Student: The target is GTP pyrophosphokinase from the Terrabacteria group, possibly a single domain of it.

Target sequence: MVEDTGATLDDLRAAGISDEVIEAARLLTHDPTVPYMEYVRRIKTNQIARAVKLADLEHNSDLSRLPEVTESDLERLEKYQKAMAELS

Starting binder: SLSEKEMRKKLEKAEDKLEKYEEELEKKMKKAKGKEKKKIRALLAFVRVIQFMLQEIMKNGPSEDEVKRLMAAVKILASLMN

Predicted starting complex, target first:
């Protein structure tokens, strides 16, 4: 989870938080050295992480909330749609 | 033992707190660099997982054990925010 606080992982387990939940948080932490679609594919392996990421992507893909849609916004949308297809 | 009404009230307060943590972390992320940014990414991921757990508990009918575990997770998050 938060790597340099090893006591944090033990604390979470002692509180009864499942390994699947802990792993989901780890998977959702994007390491920028990992290509985006590889990060997405790793998320696919954990159903909690997958559900969280899909909800996030659905929210971020709603262009109707933007006052003005830029070219950068359209590029991000394409990336998000590709990620949603991979996780579906 | 807690009633369902009391459990839902605790969950609603936790939901508000998680929203505030998420907003704070997103603001800090814009300024953060290096190791600090990595820590903030991990904390945001944790916030979003706890938010997911909270929504599932609310939807499926809360139990005392689930609420206790969620509150413990929020407590751990709060300690990491400081």
């Amino acid at each position: 989870m938060v790597e340099d606080t090893g006591a944090t992982l033990d604390d979470l387990r002692a509180a009864g938080i499942s390994d699947e939940v802990i792993e989901a948080a780890r998977l959702l932490t994007h390491d920028p050295t990992v290509p985006y679609m590889e990060y997405v594919r790793r998320i696919k392996t954990n159903q909690i992480a997958r559900a969280v990421k899909l909800a996030d992507l659905e929210h971020n893909s709603d262009l109707s909330r933007l006052p003005e849609v830029t070219e950068s916004d359209l590029e991000r949308l394409e990336k998000y749609q590709k990620a949603m297809a991979e996780l579906s | 033992s807690l009633s369902e009404k009391e459990m839902r009230k605790k969950l609603e307060k936790a939901e508000d707190k998680l929203e505030k943590y998420e907003e704070e972390l997103e603001k800090k992320m814009k300024k953060a660099k290096g190791k600090e940014k990595k820590k903030i990414r991990a904390l945001l991921a944790f916030v979003r997982v706890i938010q997911f757990m909270l929504q599932e508990i609310m939807k499926n009918g809360p139990s005392e054990d689930e609420v206790k575990r969620l509150m413990a997770a929020v407590k751990i998050l709060a300690s990491l925010m400081n």

Tutor: Every structure and outcome here is a computed prediction, and none comes from an experiment.

Student: The first trial is A45→Q. The binder's A45, in helix 2, lies against the target's A25 and L28. Is it an upgrade?

Tutor: No, a large predicted downgrade. The model can no longer place the binder with confidence. Alanine's side chain is only a methyl group, so a longer, polar glutamine probably cannot fit where it sits. The starting design remains the template, the best so far, on which each mutation is made.

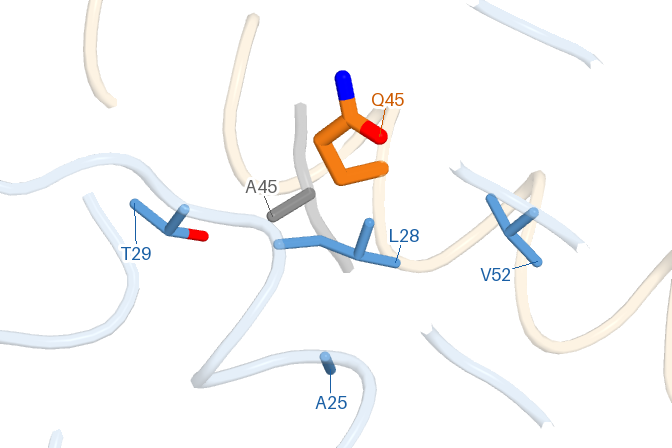
A45→Q near the target's A25, L28, T29 and V52, with the old side chain in gray, the new one in orange and target residues in blue. Throughout, dashed lines are the polar contacts of just the one model drawn; only those that persist from model to model count as bonds in the text.

Student: The binder's F46, also in helix 2, touches the target's M1 and L12. Which way does F46→Y shift predicted affinity?

Tutor: Neither way; it is likely unchanged, so the template stays. Tyrosine keeps L12, leaves M1 and reaches the target's I17 and V21, while some contacts shift elsewhere. An aromatic ring seems to suit this hydrophobic patch with or without a hydroxyl.

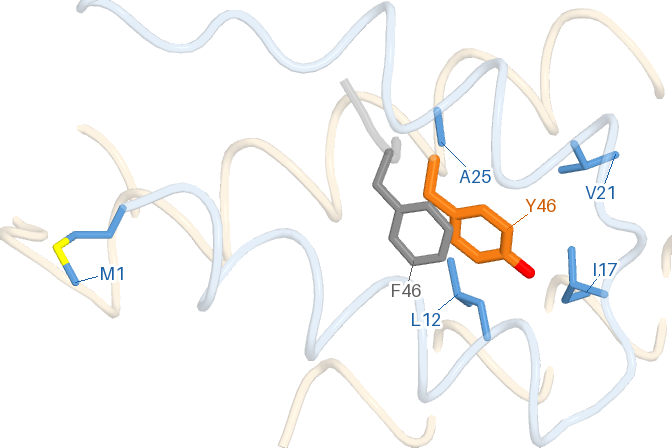
F46→Y with the target's M1, L12, I17, V21 and A25.

Student: In helix 3, the binder's R69 rests on the target's G16. Would ordering R69→S give me a better binder?

Tutor: No, it is expected to be worse, and we keep arginine. No reliable bound arrangement emerges. Serine may be too short to cover that target loop, and it also removes a positive charge facing an acidic protein.

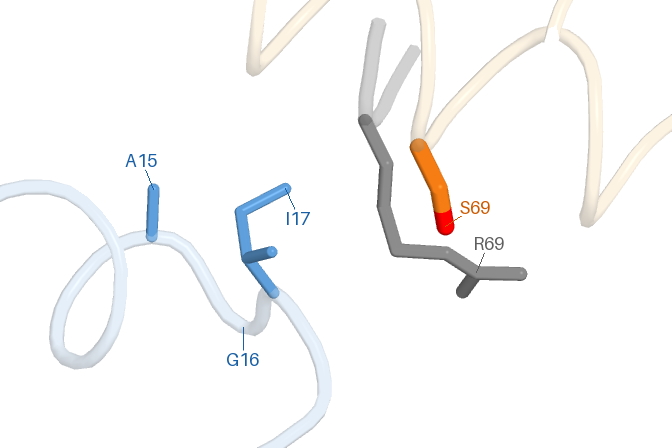
R69→S beside the target's A15, G16 and I17.

Student: The binder's R48, in helix 2, only grazes the target's V52 and D56. Is R48→K a gain or a loss for binding?

Tutor: A large predicted gain, and this becomes the template. Lysine forms a salt bridge with the target's D56. Both side chains are positive, so the advantage is probably geometric: lysine's compact amino group may meet the carboxylate more easily than arginine's broad, flat tip.

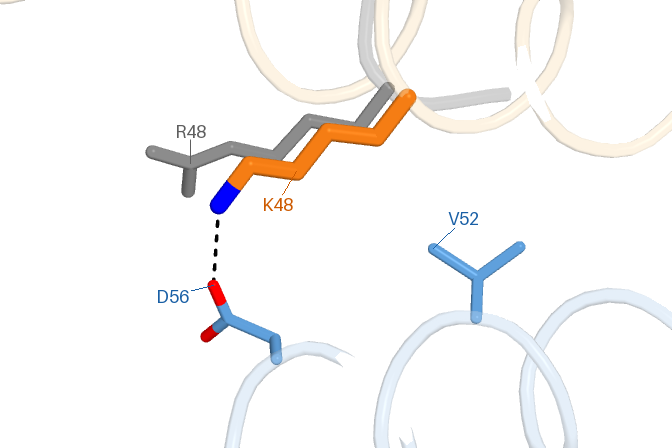
R48→K with the target's V52 and D56.

Student: With K48 in place, the binder's A45 touches the target's L28 and T29. Does A45→Q improve recognition now?

Tutor: No, predicted recognition worsens sharply, and the binding mode again becomes uncertain. The new salt bridge apparently cannot make up for crowding at position 45, so alanine stays.

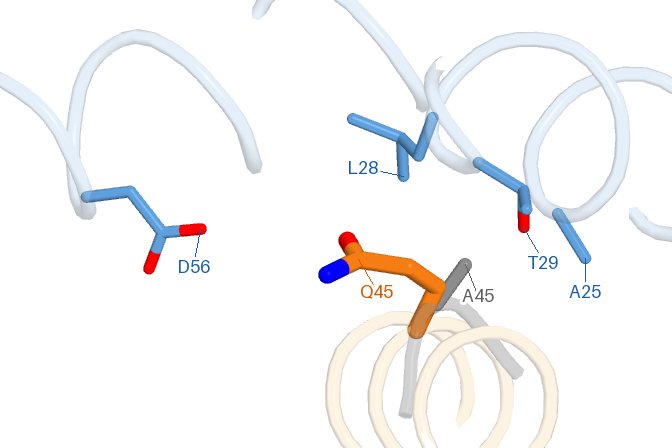
A45→Q among the target's A25, L28, T29 and D56.

Student: The binder's M53, in helix 2, contacts the target's V21. Is M53→L an upgrade?

Tutor: Yes, a predicted upgrade, and L53 joins K48 in the template. Leucine still contacts V21, and the binder's A45 regains the target's A25. Being branched and less flexible than methionine, leucine may seat the helix more snugly while keeping the contact hydrophobic.

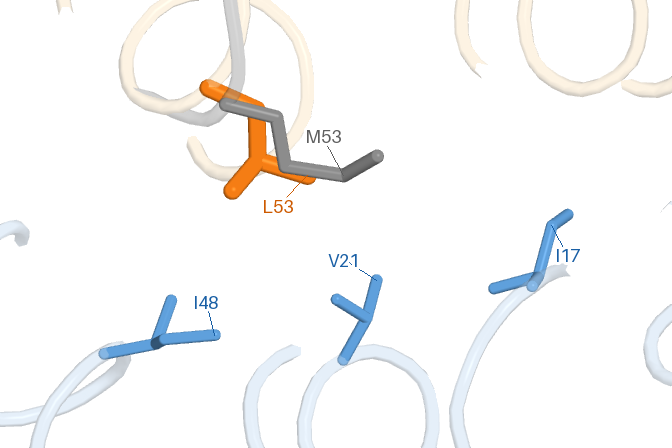
M53→L near the target's I17, V21 and I48.

Student: The binder's A78, in helix 3, has no lasting contact with the target. Predict which way A78→G moves affinity.

Tutor: Downward; affinity likely drops, and alanine is retained. Glycine makes no lasting contact either, but others rearrange: the binder's A72 loses the target's A15, for example, while its I76 gains the target's D11. Glycine favors helices much less than alanine does, so it may loosen helix 3 and act on the interface indirectly.

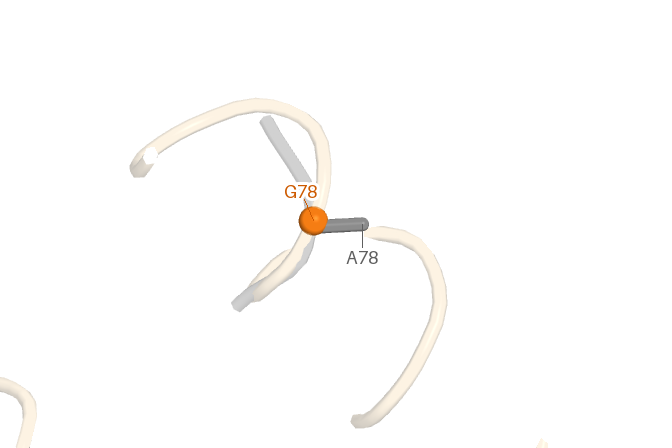
A78→G, with no target residue close enough to draw.

Student: The binder's R69 still lies against the target's G16. Would R69→K be a better binder to order?

Tutor: No, an equivalent one by prediction, so the template is unchanged. Lysine keeps the G16 contact, though the binder's A45 slips off the target's A25. Given the result with serine, length or positive charge may matter here more than arginine itself.

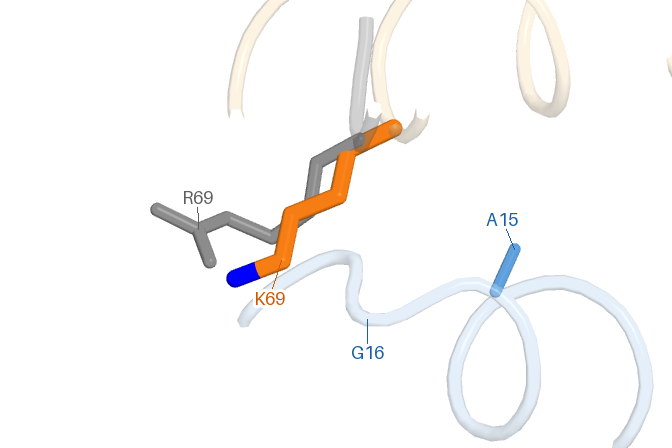
R69→K beside the target's A15 and G16.

Student: The binder's A45 now nestles against the target's A25, L28 and T29. Is A45→I a gain or a loss?

Tutor: Seemingly a heavy loss in the model, and it is discarded. Isoleucine touches the same residues, but the binder's R41, A42 and L43 lose the target's P32, M1 and T5, respectively. The extra bulk probably props helix 2 away from the surface. Since a hydrophobic replacement also fares badly, glutamine's polarity is unlikely to be the whole problem.

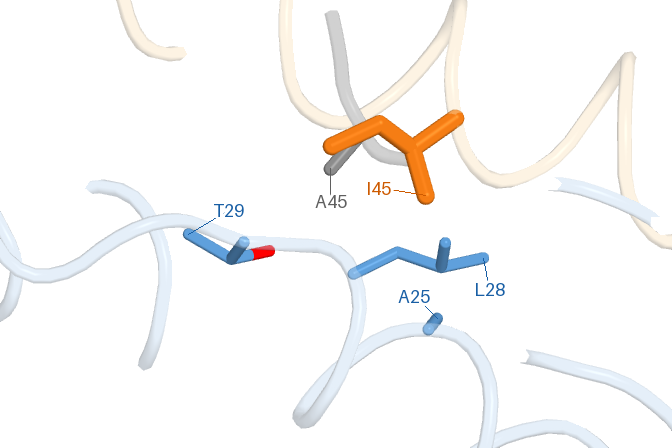
A45→I against the target's A25, L28 and T29.

Student: The binder's F52, in helix 2, covers the target's I48, A51 and V52. Does F52→L improve recognition?

Tutor: No, modelled recognition is far worse, with no dependable placement of the binder. Leucine is hydrophobic too, but it probably lacks the reach and broad face needed to cover this stretch of target helix. We keep phenylalanine.

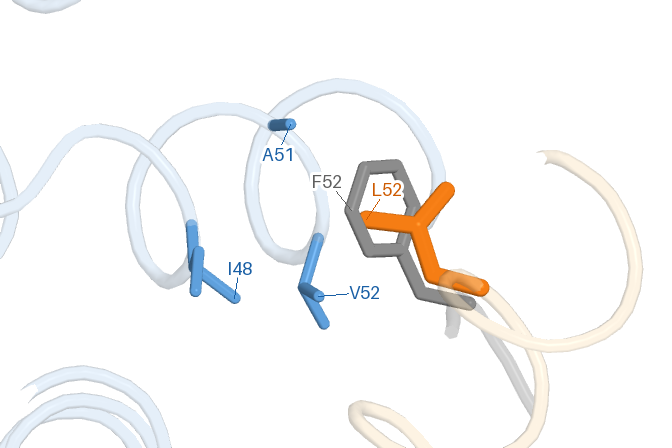
F52→L with the target's I48, A51 and V52.

Student: The binder's L43, in helix 2, touches the target's T5. Is L43→P an upgrade?

Tutor: No, a predicted downgrade, so leucine stays. Proline has no stable target contact. The binder's F46 picks up new partners, but its A72 loses the target's A15, and its L80 loses the target's T5 and A7. Proline cannot donate a backbone hydrogen bond, so it likely distorts the helix that carries most of the interface.

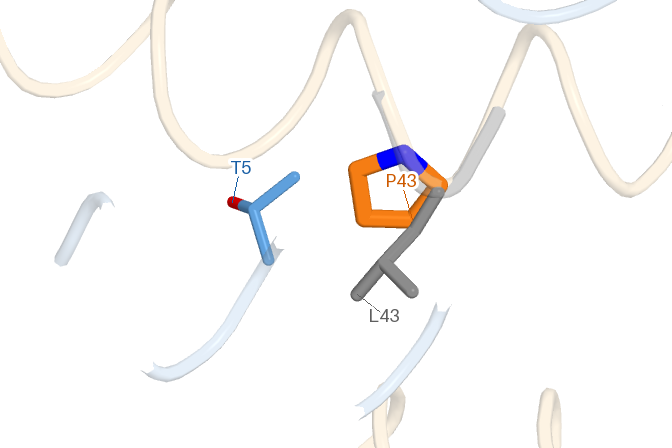
L43→P near the target's T5.

Student: The binder's R41, in helix 2, leans on the target's P32. Which way does R41→Y shift affinity?

Tutor: Neither direction; predicted affinity is about the same, and R41 remains. Tyrosine keeps P32 and adds the target's H30, while other contacts come and go. This loop seems to accept either a ring or a long charged chain, and an added contact need not bring a benefit.

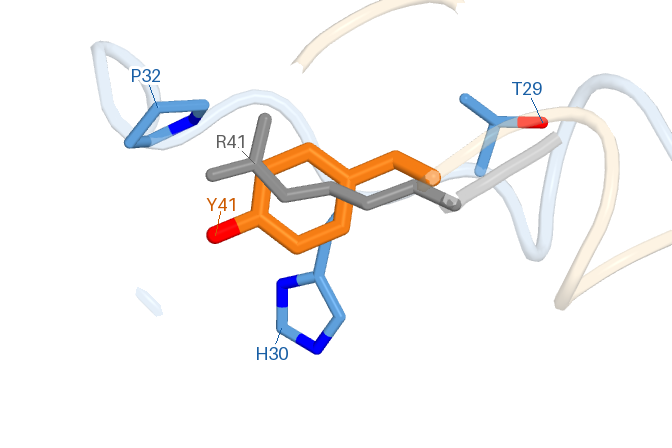
R41→Y beside the target's T29, H30 and P32.

Student: Take A45→Q on the template carrying K48 and L53, where alanine touches the target's A25, L28 and T29. Would ordering it give me a better binder?

Tutor: No, it is predicted to be much worse, and is dropped. This time there is a bound structure to read. Glutamine keeps L28 and T29 but loses A25, and the binder's R41 comes off the target's P32. That fits a side chain too large to let the helix settle.

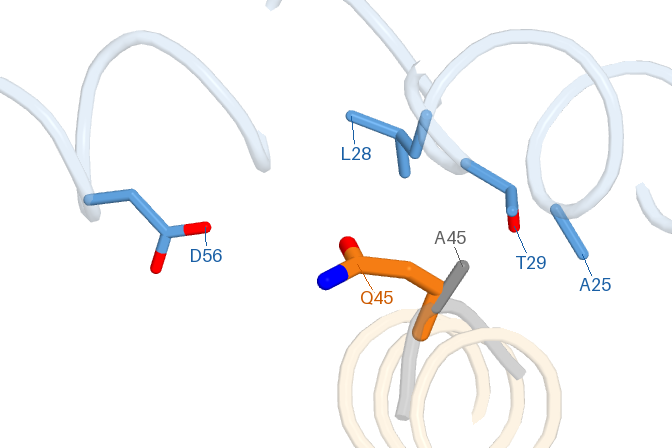
A45→Q with the target's A25, L28, T29 and D56.

Student: The binder's V49, in helix 2, sits on the target's A24 and A25. Is V49→W a gain or a loss?

Tutor: A large computed loss, leaving no trustworthy model of the complex. Valine lies one helical turn from A45 and faces small alanines, which suggests the helices run close together here. Tryptophan probably has no room, and the template keeps valine.

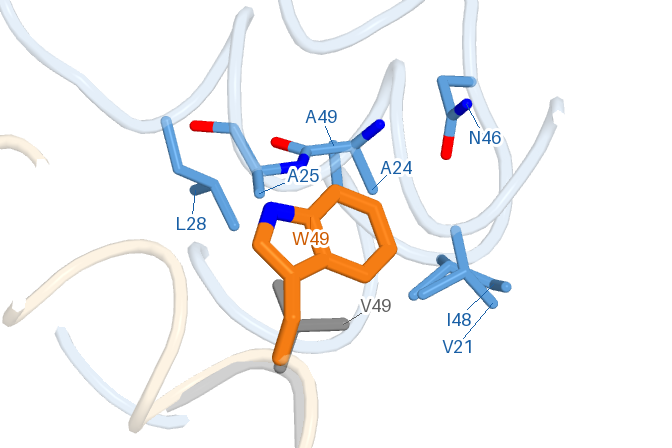
V49→W laid onto the template's pose, near the target's V21, A24, A25, L28, N46, I48 and A49.

Student: The binder's A42, in helix 2, touches the target's M1. Does A42→F improve recognition?

Tutor: Yes, predicted recognition improves, and F42 enters the template. The ring reaches the target's T8, L9, L12, A25 and R26. The binder's F46 moves from M1 onto L12 and A25, and its K35 gains the target's D4, though a few other contacts go. Phenylalanine appears to fill a largely hydrophobic groove between target helices that alanine leaves empty. Whether an alanine can usefully grow depends on the space in front of it.

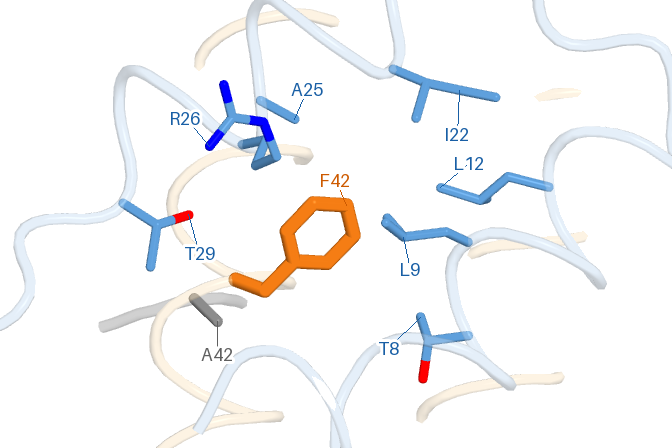
A42→F among the target's T8, L9, L12, I22, A25, R26 and T29.

Student: The binder's M58, in helix 2, makes no consistent target contact. Is M58→L an upgrade?

Tutor: No, more of a sidegrade in the predictions, so methionine stays. Leucine does not engage the target either. Both are hydrophobic and comfortable in a helix, so the swap probably disturbs little.

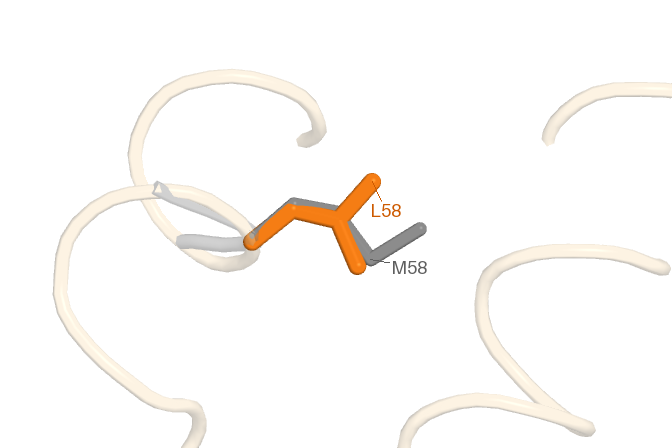
M58→L, with no target residue near enough to show.

Student: With F42 present, the binder's A45 still meets the target's A25, L28 and T29. Which way does A45→V shift affinity?

Tutor: Downward, by prediction, and we keep alanine. Valine holds the same partners, but the binder's F42 loses the target's R26, its V49 loses the target's A24, and its R41 slides from the target's P32 to T29. Even this modest enlargement seems to displace the neighbors.

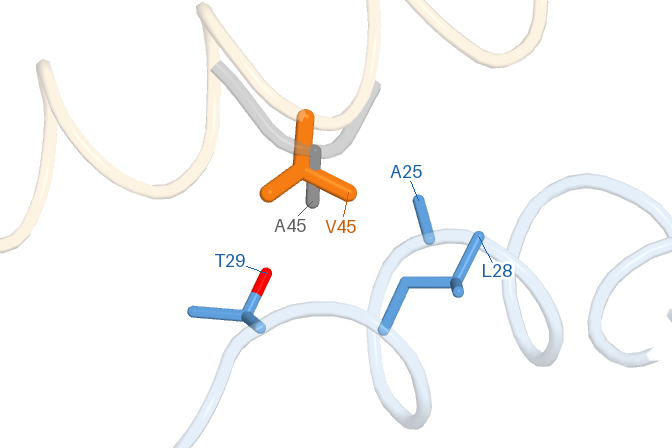
A45→V against the target's A25, L28 and T29.

Student: The binder's F46 now contacts the target's L12, I17 and A25. Would ordering F46→L give me a better binder?

Tutor: No, a worse one is expected, so F46 stays. Leucine keeps L12 and A25 but no longer reaches I17. The binder's A73 picks up that residue, while its L80 loses the target's L12. With tyrosine tolerated earlier, the likely preference is for an aromatic ring large enough to span the patch.

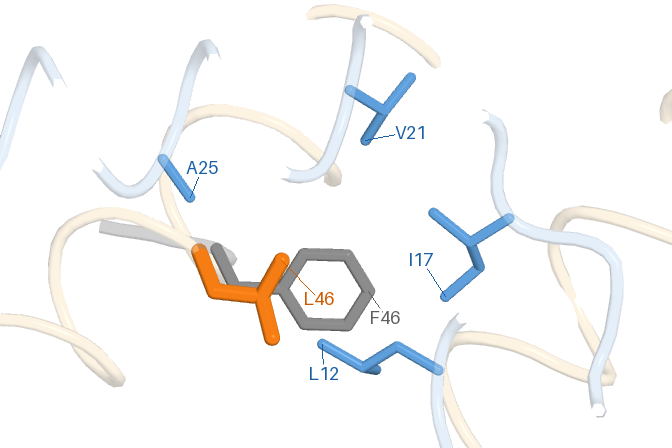
F46→L with the target's L12, I17, V21 and A25.

Student: In this template, the binder's R69 has no persistent target contact. Is R69→K a gain or a loss here?

Tutor: Seemingly neither; the model calls it a wash, and arginine stays. Lysine makes no persistent contact either, and it preserves the charge. Any contribution from this position may be indirect, since the contacts do not explain it.

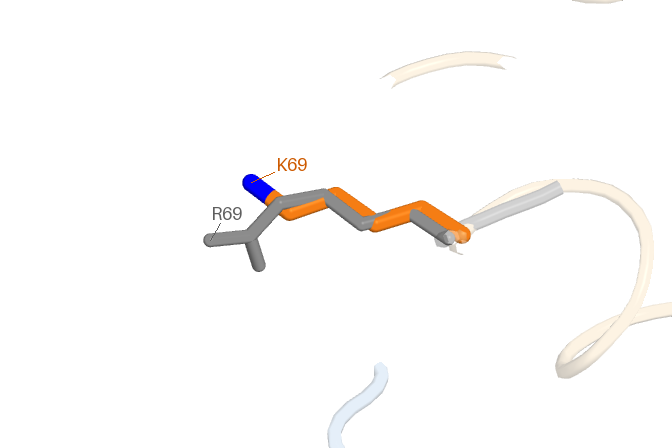
R69→K, with no target residue within drawing range.

Student: Which design is best overall, and what does this target want from a binder?

Tutor: The best carries R48→K, M53→L and A42→F. It is predicted to bind far better than the start, and its interface is modelled with confidence.

Final binder: SLSEKEMRKKLEKAEDKLEKYEEELEKKMKKAKGKEKKKIRFLLAFVKVIQFLLQEIMKNGPSEDEVKRLMAAVKILASLMN

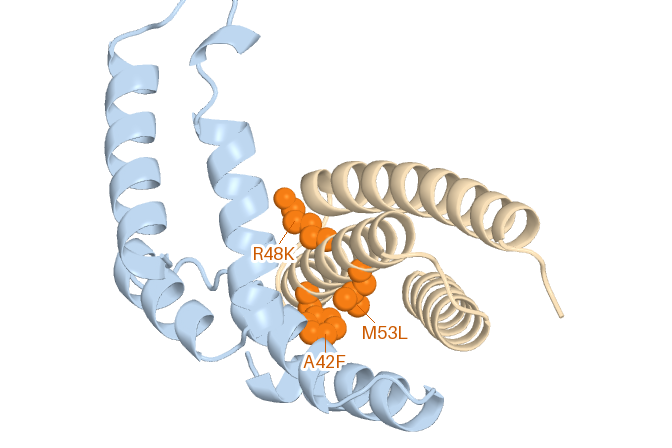
The whole final complex, with the target in pale blue, the binder in pale orange and the side chains that differ from the start as orange spheres.

Tutor: The predictions favor a closely fitted hydrophobic face on binder helix 2, with large rings where there is room. F42 fills the groove around the target's L9, L12 and A25. Position 46 wants an aromatic spanning the target's L12 and I17, and the binder's F52 covers the target's A51 and V52. Between the rings, they favor small side chains: alanine at 45 against the target's A25, L28 and T29, and valine at 49 against its A24 and A25.

They also favor lysine at binder position 48, paired with the target's D56, and leucine at 53, although L53 has no steady target contact in the final model. The binder's K35 forms a salt bridge with the target's D4, and its I76 and L80 gather around the target's L12 from helix 3, but no trial tests those positions. Binder positions 41 and 58 tolerate the swaps tried, and 69 accepts arginine or lysine.

The predictions argue against enlarging the binder's A45, putting tryptophan at 49, shrinking the rings at 46 or 52 to leucine, or cutting 69 down to serine. They also disfavor residues that weaken helices, such as proline at 43 or glycine at 78, even where the position does not touch the target.